# Designing a minibinder for 4-oxalocrotonate tautomerase

The target is 4-oxalocrotonate tautomerase from Betaproteobacteria.

Target sequence: MPSATVVLCGKKPEAARINTLHREMALIIERDLGALKALVSTRVLWDDAGTWSVAGIAIDESTAGTGAFVEILIAADAVDEQQMATAMKSIQATLTDLLGKNALPPYVVFTRVPTECWGFKGKSIKQIKSEMRS

Starting binder: GMNLYEKIKETSEEEADSLIVSISDILTDLGGKGEEAMFDAVFELVKERSEEFGLSEEQLKRDARELMKRVKERQFI

Predicted structure:
Amino acid sequence: MPSATVVLCGKKPEAARINTLHREMALIIERDLGALKALVSTRVLWDDAGTWSVAGIAIDESTAGTGAFVEILIAADAVDEQQMATAMKSIQATLTDLLGKNALPPYVVFTRVPTECWGFKGKSIKQIKSEMRS
Amino acid sequence: GMNLYEKIKETSEEEADSLIVSISDILTDLGGKGEEAMFDAVFELVKERSEEFGLSEEQLKRDARELMKRVKERQFI
């Protein structure tokens, strides 16, 4: 059950583009990481212009492109380096298409979480997997 | 031919997604009760969601087992 967070800064895209980003993230995570699209959660957050900087220069609506940062929480043993590398390329391409060529290159970061550290329905994923096996 | 999940997805992506979520909930909730209990619940759900396709019970069982396996393997990536 991967969880993605996309944080954007700068000129706010139209709602339709944000909806496309939600759909594309779920599709990328299914295709490249082997998840099930129906079980992927994605958060898209928007920071006001001027709240991020690159090289000490604030991103604003008039002079800088849109900033983006992507974090994907995955189970620590669920995917390999090649799957993550493929997803990084797909996410970069999707953000370029949606935000334009003037968008700043995003960091795309995977946070690998031990299954005992991740809860669902009041149990750890480790506990749920163990119970399914018994 | 297309399996049941693909038939549902072709007709309604929302219904296909809802089916996956429901199966994931069944596996999570009933995992401690064993494989047969999980399959029985998944099969009843699949049967309910597939009435319009007129599939044989044998075909429904095969599709349910395949879909259950896929969800079990991929729900916690």
């Amino acid at each position: 059950m991967p969880s993605a967070t996309v944080v954007l800064c700068g000129k706010k895209p139209e709602a339709a583009r944000i909806n496309t980003l939600h759909r594309e993230m779920a599709l990328i995570i299914e295709r490249d990481l082997g998840a099930l699209k129906a079980l992927v959660s994605t958060r898209v957050l928007w920071d006001d212009a001027g709240t991020w900087s690159v090289a000490g220069i604030a991103i604003d609506e008039s002079t800088a492109g849109t900033g983006a940062f992507v974090e994907i929480l995955i189970a620590a043993d669920a995917v390999d380096e090649q799957q993550m590398a493929t997803a990084m390329k797909s996410i970069q391409a999707t953000l370029t298409d949606l935000l334009g060529k003037n968008a700043l290159p995003p960091y795309v970061v995977f946070t690998r979480v031990p299954t005992e550290c991740w809860g669902f329905k009041g149990k750890s994923i480790k506990q749920i997997k163990s119970e399914m096996r018994s | 031919g297309m399996n049941l999940y693909e038939k549902i997805k072709e007709t309604s992506e929302e219904e296909a997604d809802s089916l996956i979520v429901s199966i994931s909930d069944i596996l999570t909730d009933l995992g401690g009760k064993g494989e047969e209990a999980m399959f029985d619940a998944v099969f009843e759900l699949v049967k309910e969601r597939s009435e319009e396709f007129g599939l044989s019970e044998e075909q429904l069982k095969r599709d349910a087992r395949e879909l259950m396996k896929r969800v079990k393997e991929r729900q916690f990536i």

All structures and effects on binding here are computed predictions, not measurements.

## Along the binder's second helix

The binder's S24 rests against the target's L39. Does S24→R bind less or more avidly than the starting design, our first incumbent?

About equally, by prediction, so the incumbent stays. Arginine keeps L39 and reaches the target's F120, while binder I77 picks up target L33. The added contact brings no evident gain.

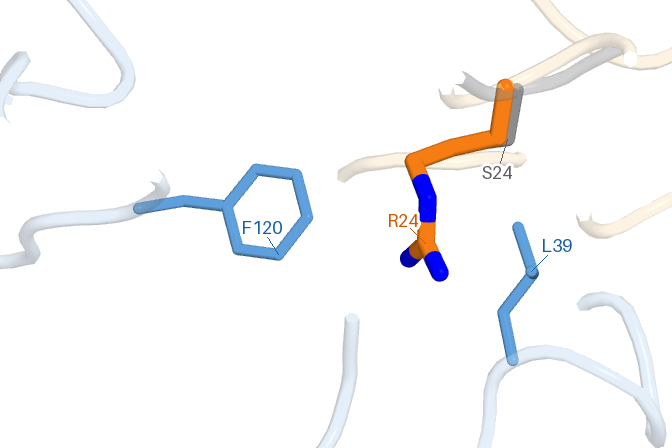
S24→R beside target L39 and F120, with the old side chain gray, the new one orange and target residues blue. These views use one predicted model apiece and draw its polar contacts as dashes; the text counts only contacts that most of the models share.

The binder's G31 only grazes the target's E131 and M132. Would you agree that G31→E makes a better binder?

No, it is predicted to bind worse. The glutamate forms a salt bridge with target K123 and meets I128, E131 and M132, but repulsion from the like-charged E131 may outweigh those gains. Binder T28 also loses target I128, and binder I77 trades target P2 and A35 for G34.

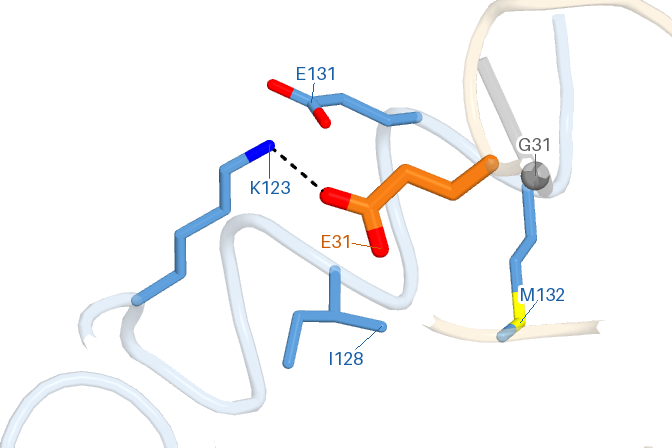
G31→E among target K123, I128, E131 and M132.

The binder's D17 forms a salt bridge with target K37 and touches A38. Does binding get worse or better with D17→R?

Worse, the prediction says. Arginine keeps A38 but loses the bridge, and binder K9 now lies near the like-charged K37. Binder V21 and L27 lose their contacts too. Leaving the target lysine in more positive surroundings is the likely cost.

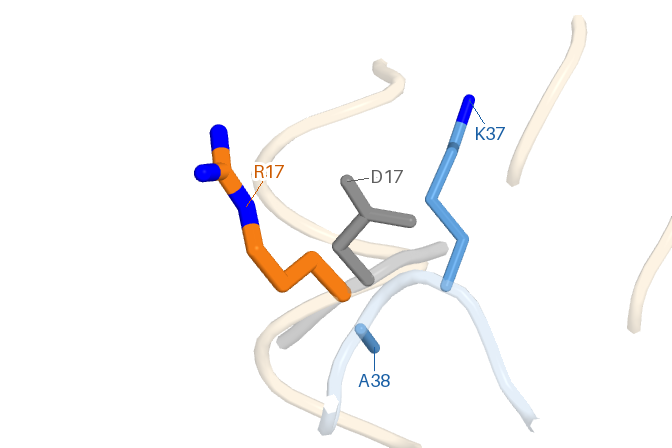
D17→R next to target K37 and A38.

Back at the binder's G31, on the fringe of target E131 and M132, does G31→P bind less or more avidly?

Predicted binding is about level, and glycine stays. Proline sits more closely against both residues without bringing a charge, which may be why it is tolerated where glutamate is not. Binder T28 gains a hydrogen bond to target K121 but loses I128, and binder L27 loses target M132, so gains and losses may cancel.

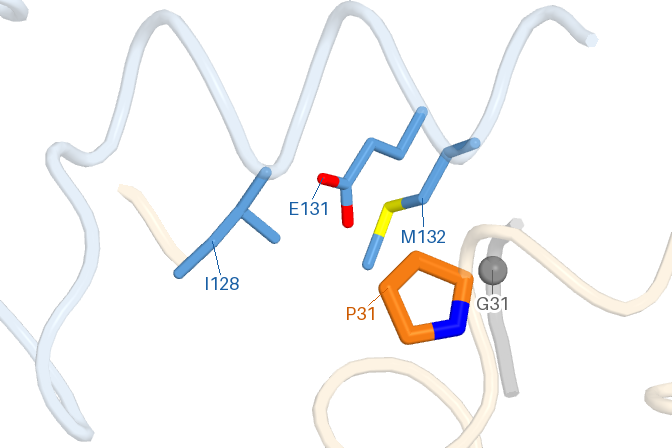
G31→P with target I128, E131 and M132.

## Around the target's L36 and K37

In the binder's fourth helix, R74 lies against target L36. Is it fair to claim that R74→D improves on the incumbent?

No, modelled binding is far worse. Aspartate still touches L36, so the contacts do not explain the drop. Arginine's length or positive charge may matter here.

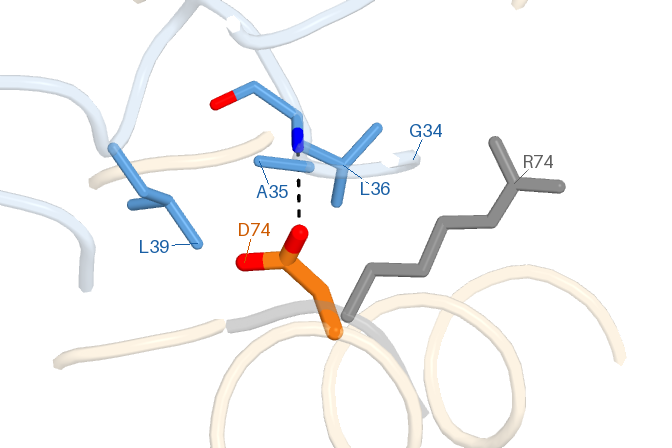
R74→D near target G34, A35, L36 and L39.

In the second helix, the binder's E13 leans on target K37 and forms a salt bridge with it. Does E13→I make binding worse or better?

Most likely neither, by prediction, and it is not kept. Isoleucine only brushes K37, which suggests this bridge is dispensable while binder D17 still pairs with the same lysine.

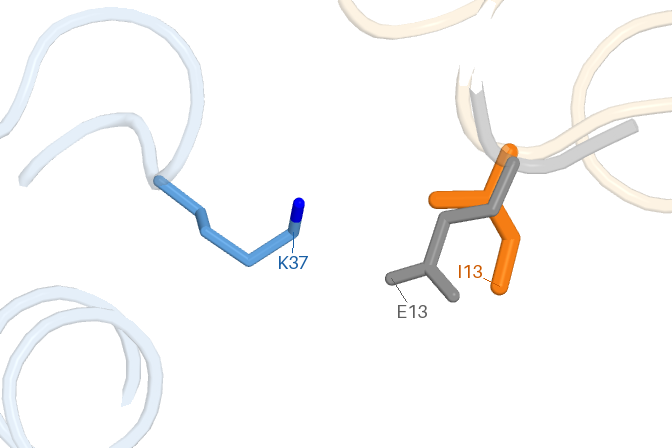
E13→I beside target K37.

## The binder's tail and fourth helix

The binder's Q75, in the tail after the fourth helix, shares a backbone-to-backbone hydrogen bond with target M1. Does Q75→M bind less or more avidly?

More avidly, as computed, and this variant becomes the incumbent. Methionine settles against target M132, while the hydrogen bond disappears and binder L27 lets go of M132. A good fit between flexible, nonpolar side chains probably accounts for the gain.

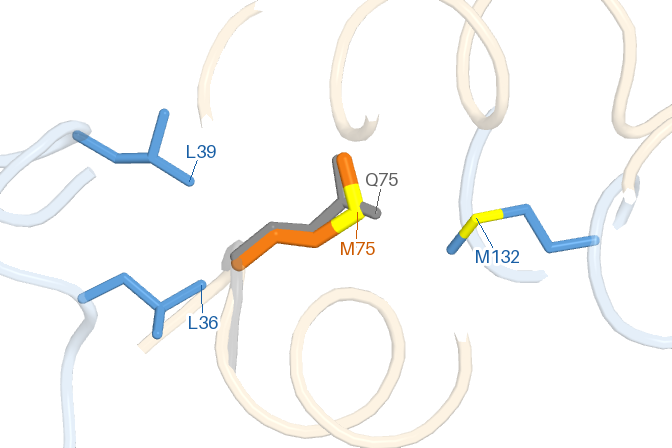
Q75→M with target L36, L39 and M132.

In this incumbent, R70 of the binder's fourth helix scarcely reaches target L36. Would you agree that R70→E binds better?

No, it is predicted to be about equal, so arginine stays. Glutamate makes the same glancing contact, suggesting a position too peripheral for charge to matter much.

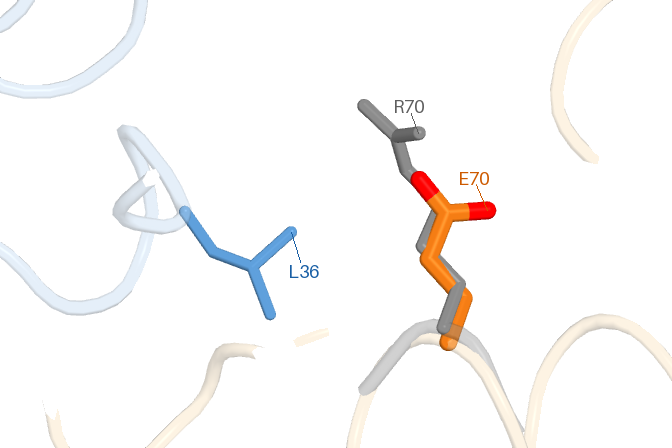
R70→E near target L36.

The binder's tail residue F76 nestles among target M1, F120, I125, I128, K129 and M132. Does binding get worse or better with F76→E?

Far worse, by prediction. The variant cannot be placed reliably on the target, so its contacts are unknown. Replacing a large ring with a charge in this mostly nonpolar pocket probably removes an anchor.

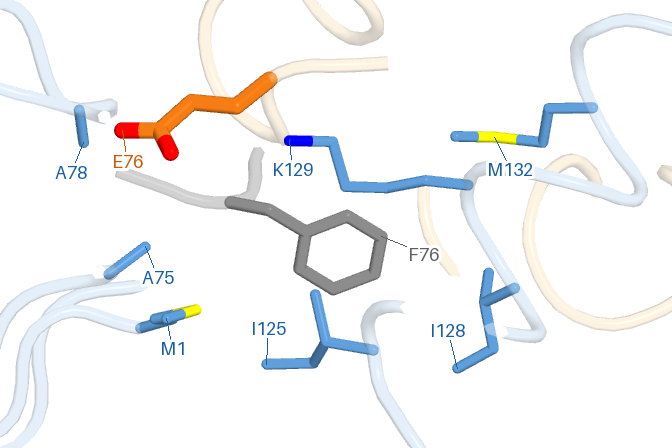
F76→E laid onto the incumbent's pose, with target M1, A75, A78, I125, I128, K129 and M132.

The binder's V71, in the fourth helix, sits against target L36. Does V71→Y bind less or more avidly?

Less avidly, as modelled. Tyrosine leaves L36 for target L39 and M132. Binder L27, T28 and I77 gain contacts, but V21, F76 and I77 lose target A38, M1 and P2, respectively. The bulky ring seems to shift a fit that valine suits.

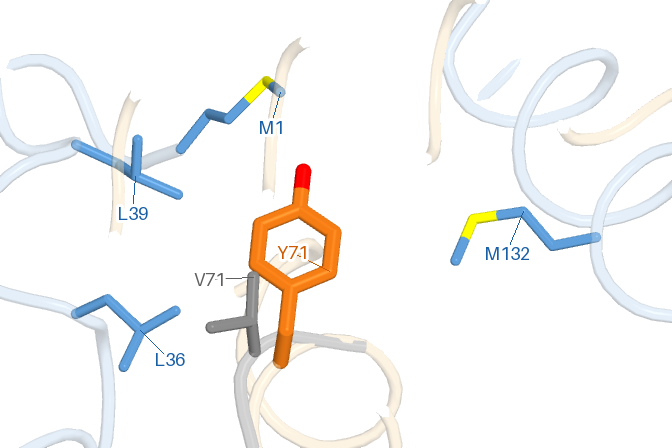
V71→Y among target M1, L36, L39 and M132.

The binder's R74 still lies along target L36. Does the claim that R74→Y is a better binder hold?

No, predicted binding is worse. Tyrosine also keeps L36, so again the contacts give no explanation. With both an acid and an aromatic ring falling short, arginine appears to supply something beyond simple packing.

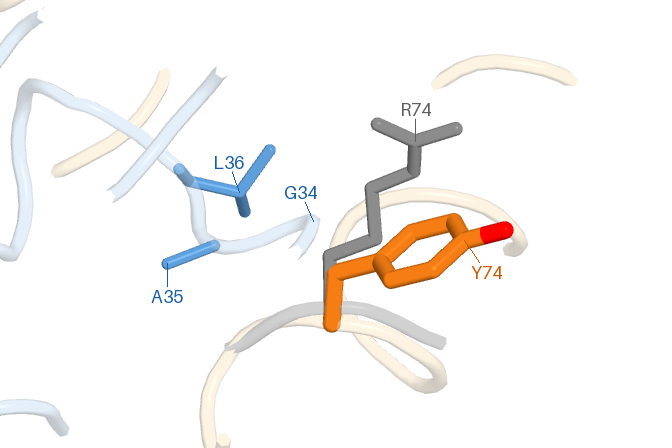
R74→Y beside target G34, A35 and L36.

The binder's F76 fills the pocket lined by target M1, F120, I125, I128, K129 and M132. Is binding worse or better with F76→Y?

Worse, the computation says. Tyrosine touches the same residues, while binder I77 shifts from target P2 to G34. Its added hydroxyl may be costly to bury, which fits the pocket's apparent dislike of glutamate.

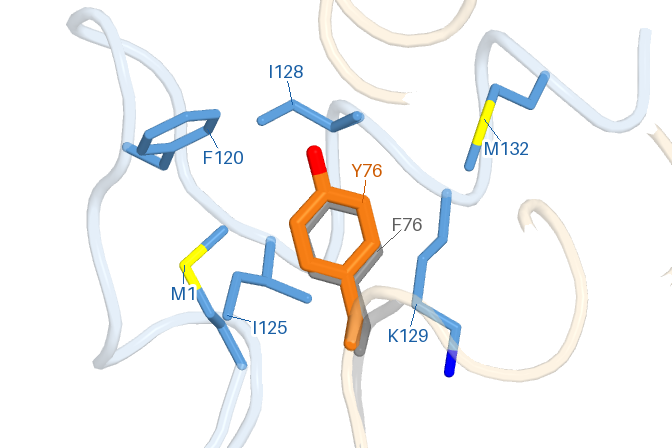
F76→Y among target M1, F120, I125, I128, K129 and M132.

## The target's stretch from L36 to L39

The binder's R70 makes only faint contact with target L36. Does R70→H bind less or more avidly?

About equally, by prediction, so the incumbent stands. Histidine lies more fully against L36, but that contact seems to add little.

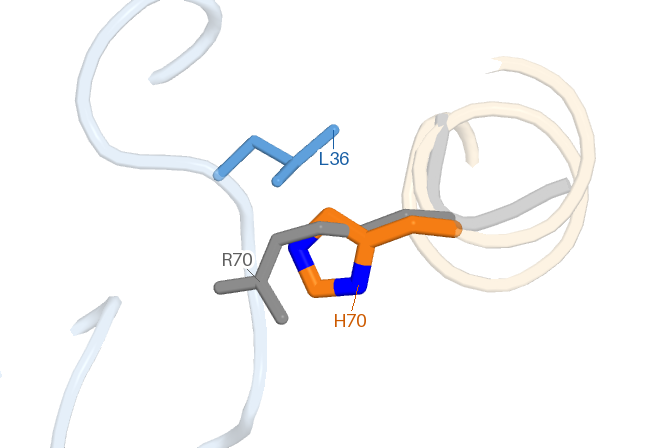
R70→H beside target L36.

The binder's E13 pairs its charge with target K37. Would you agree that E13→D binds better?

No, expected binding is much the same, and glutamate stays. The shorter acid preserves the salt bridge. Together with the isoleucine result, this suggests an undemanding position.

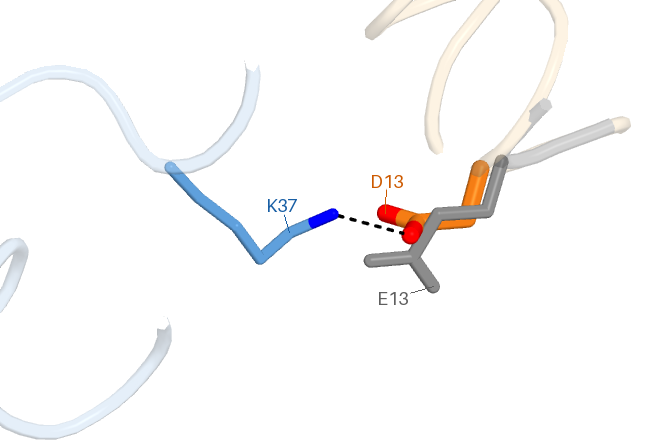
E13→D facing target K37.

With the binder's R70 still just skimming target L36, does R70→Y make binding worse or better?

Neither, as modelled, and it is not carried forward. The ring rests on L36, and binder K9 gains a salt bridge with target E30. Binder I77 gains target G34 but loses P2 and a backbone hydrogen bond to A75. As with histidine, closer contact here seems to buy little.

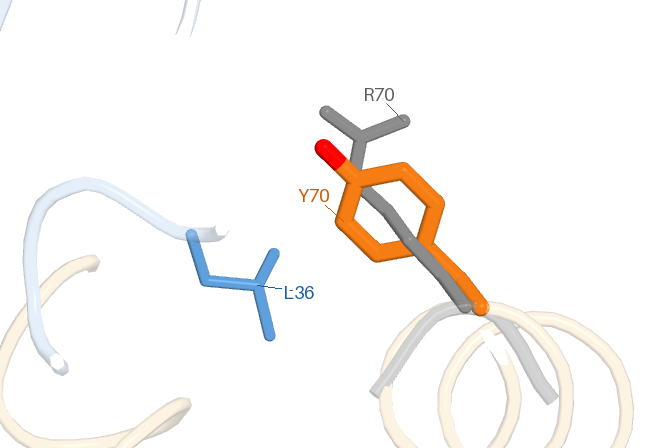
R70→Y next to target L36.

The binder's S24 still touches target L39. Does S24→R, now made alongside M75, bind less or more avidly than the incumbent?

More avidly, by prediction, and it becomes the incumbent. Arginine again spans target L39 and F120, so its contacts do not explain why it was neutral before. The backgrounds differ only by Q75→M, which may seat the binder so that arginine's reach becomes useful.

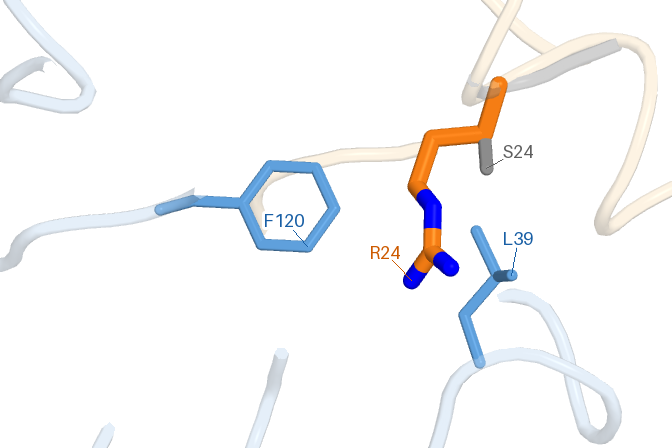
S24→R with target L39 and F120.

## What this target wants from a binder

The best design overall carries S24→R/Q75→M. It is predicted to bind better than the start, with a confidently modelled interface.

Final binder: GMNLYEKIKETSEEEADSLIVSIRDILTDLGGKGEEAMFDAVFELVKERSEEFGLSEEQLKRDARELMKRVKERMFI

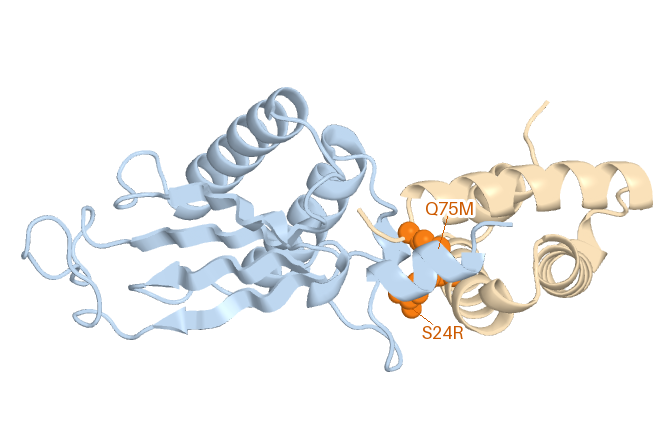
The final complex, with the target pale blue, the binder pale orange and the side chains from S24→R/Q75→M as orange spheres.

The predictions favor a nonpolar binder tail: methionine at 75 against target M132, and phenylalanine at 76 in the pocket around target F120, I125 and I128. Avoid polar groups at 76, where a hydroxyl hurts and an acid hurts greatly.

Against target L36, they favor the binder's compact V71 over tyrosine, and R74 over tyrosine or, especially, aspartate. In the final complex R74 also donates a hydrogen bond to the backbone of target G34, a possible reason for that preference.

Along the binder's second helix, they favor an acid at 17 facing target K37, and arginine at 24 once M75 is present. Avoid arginine at 17, and glutamate at 31 beside target E131. Binder I20, V21 and T28, like I77 in the tail, add packing, and D25 and D29 pair with target K121, though none of these is tested by substitution. Binder positions 13 and 70 accept every replacement tried, with no predicted gain.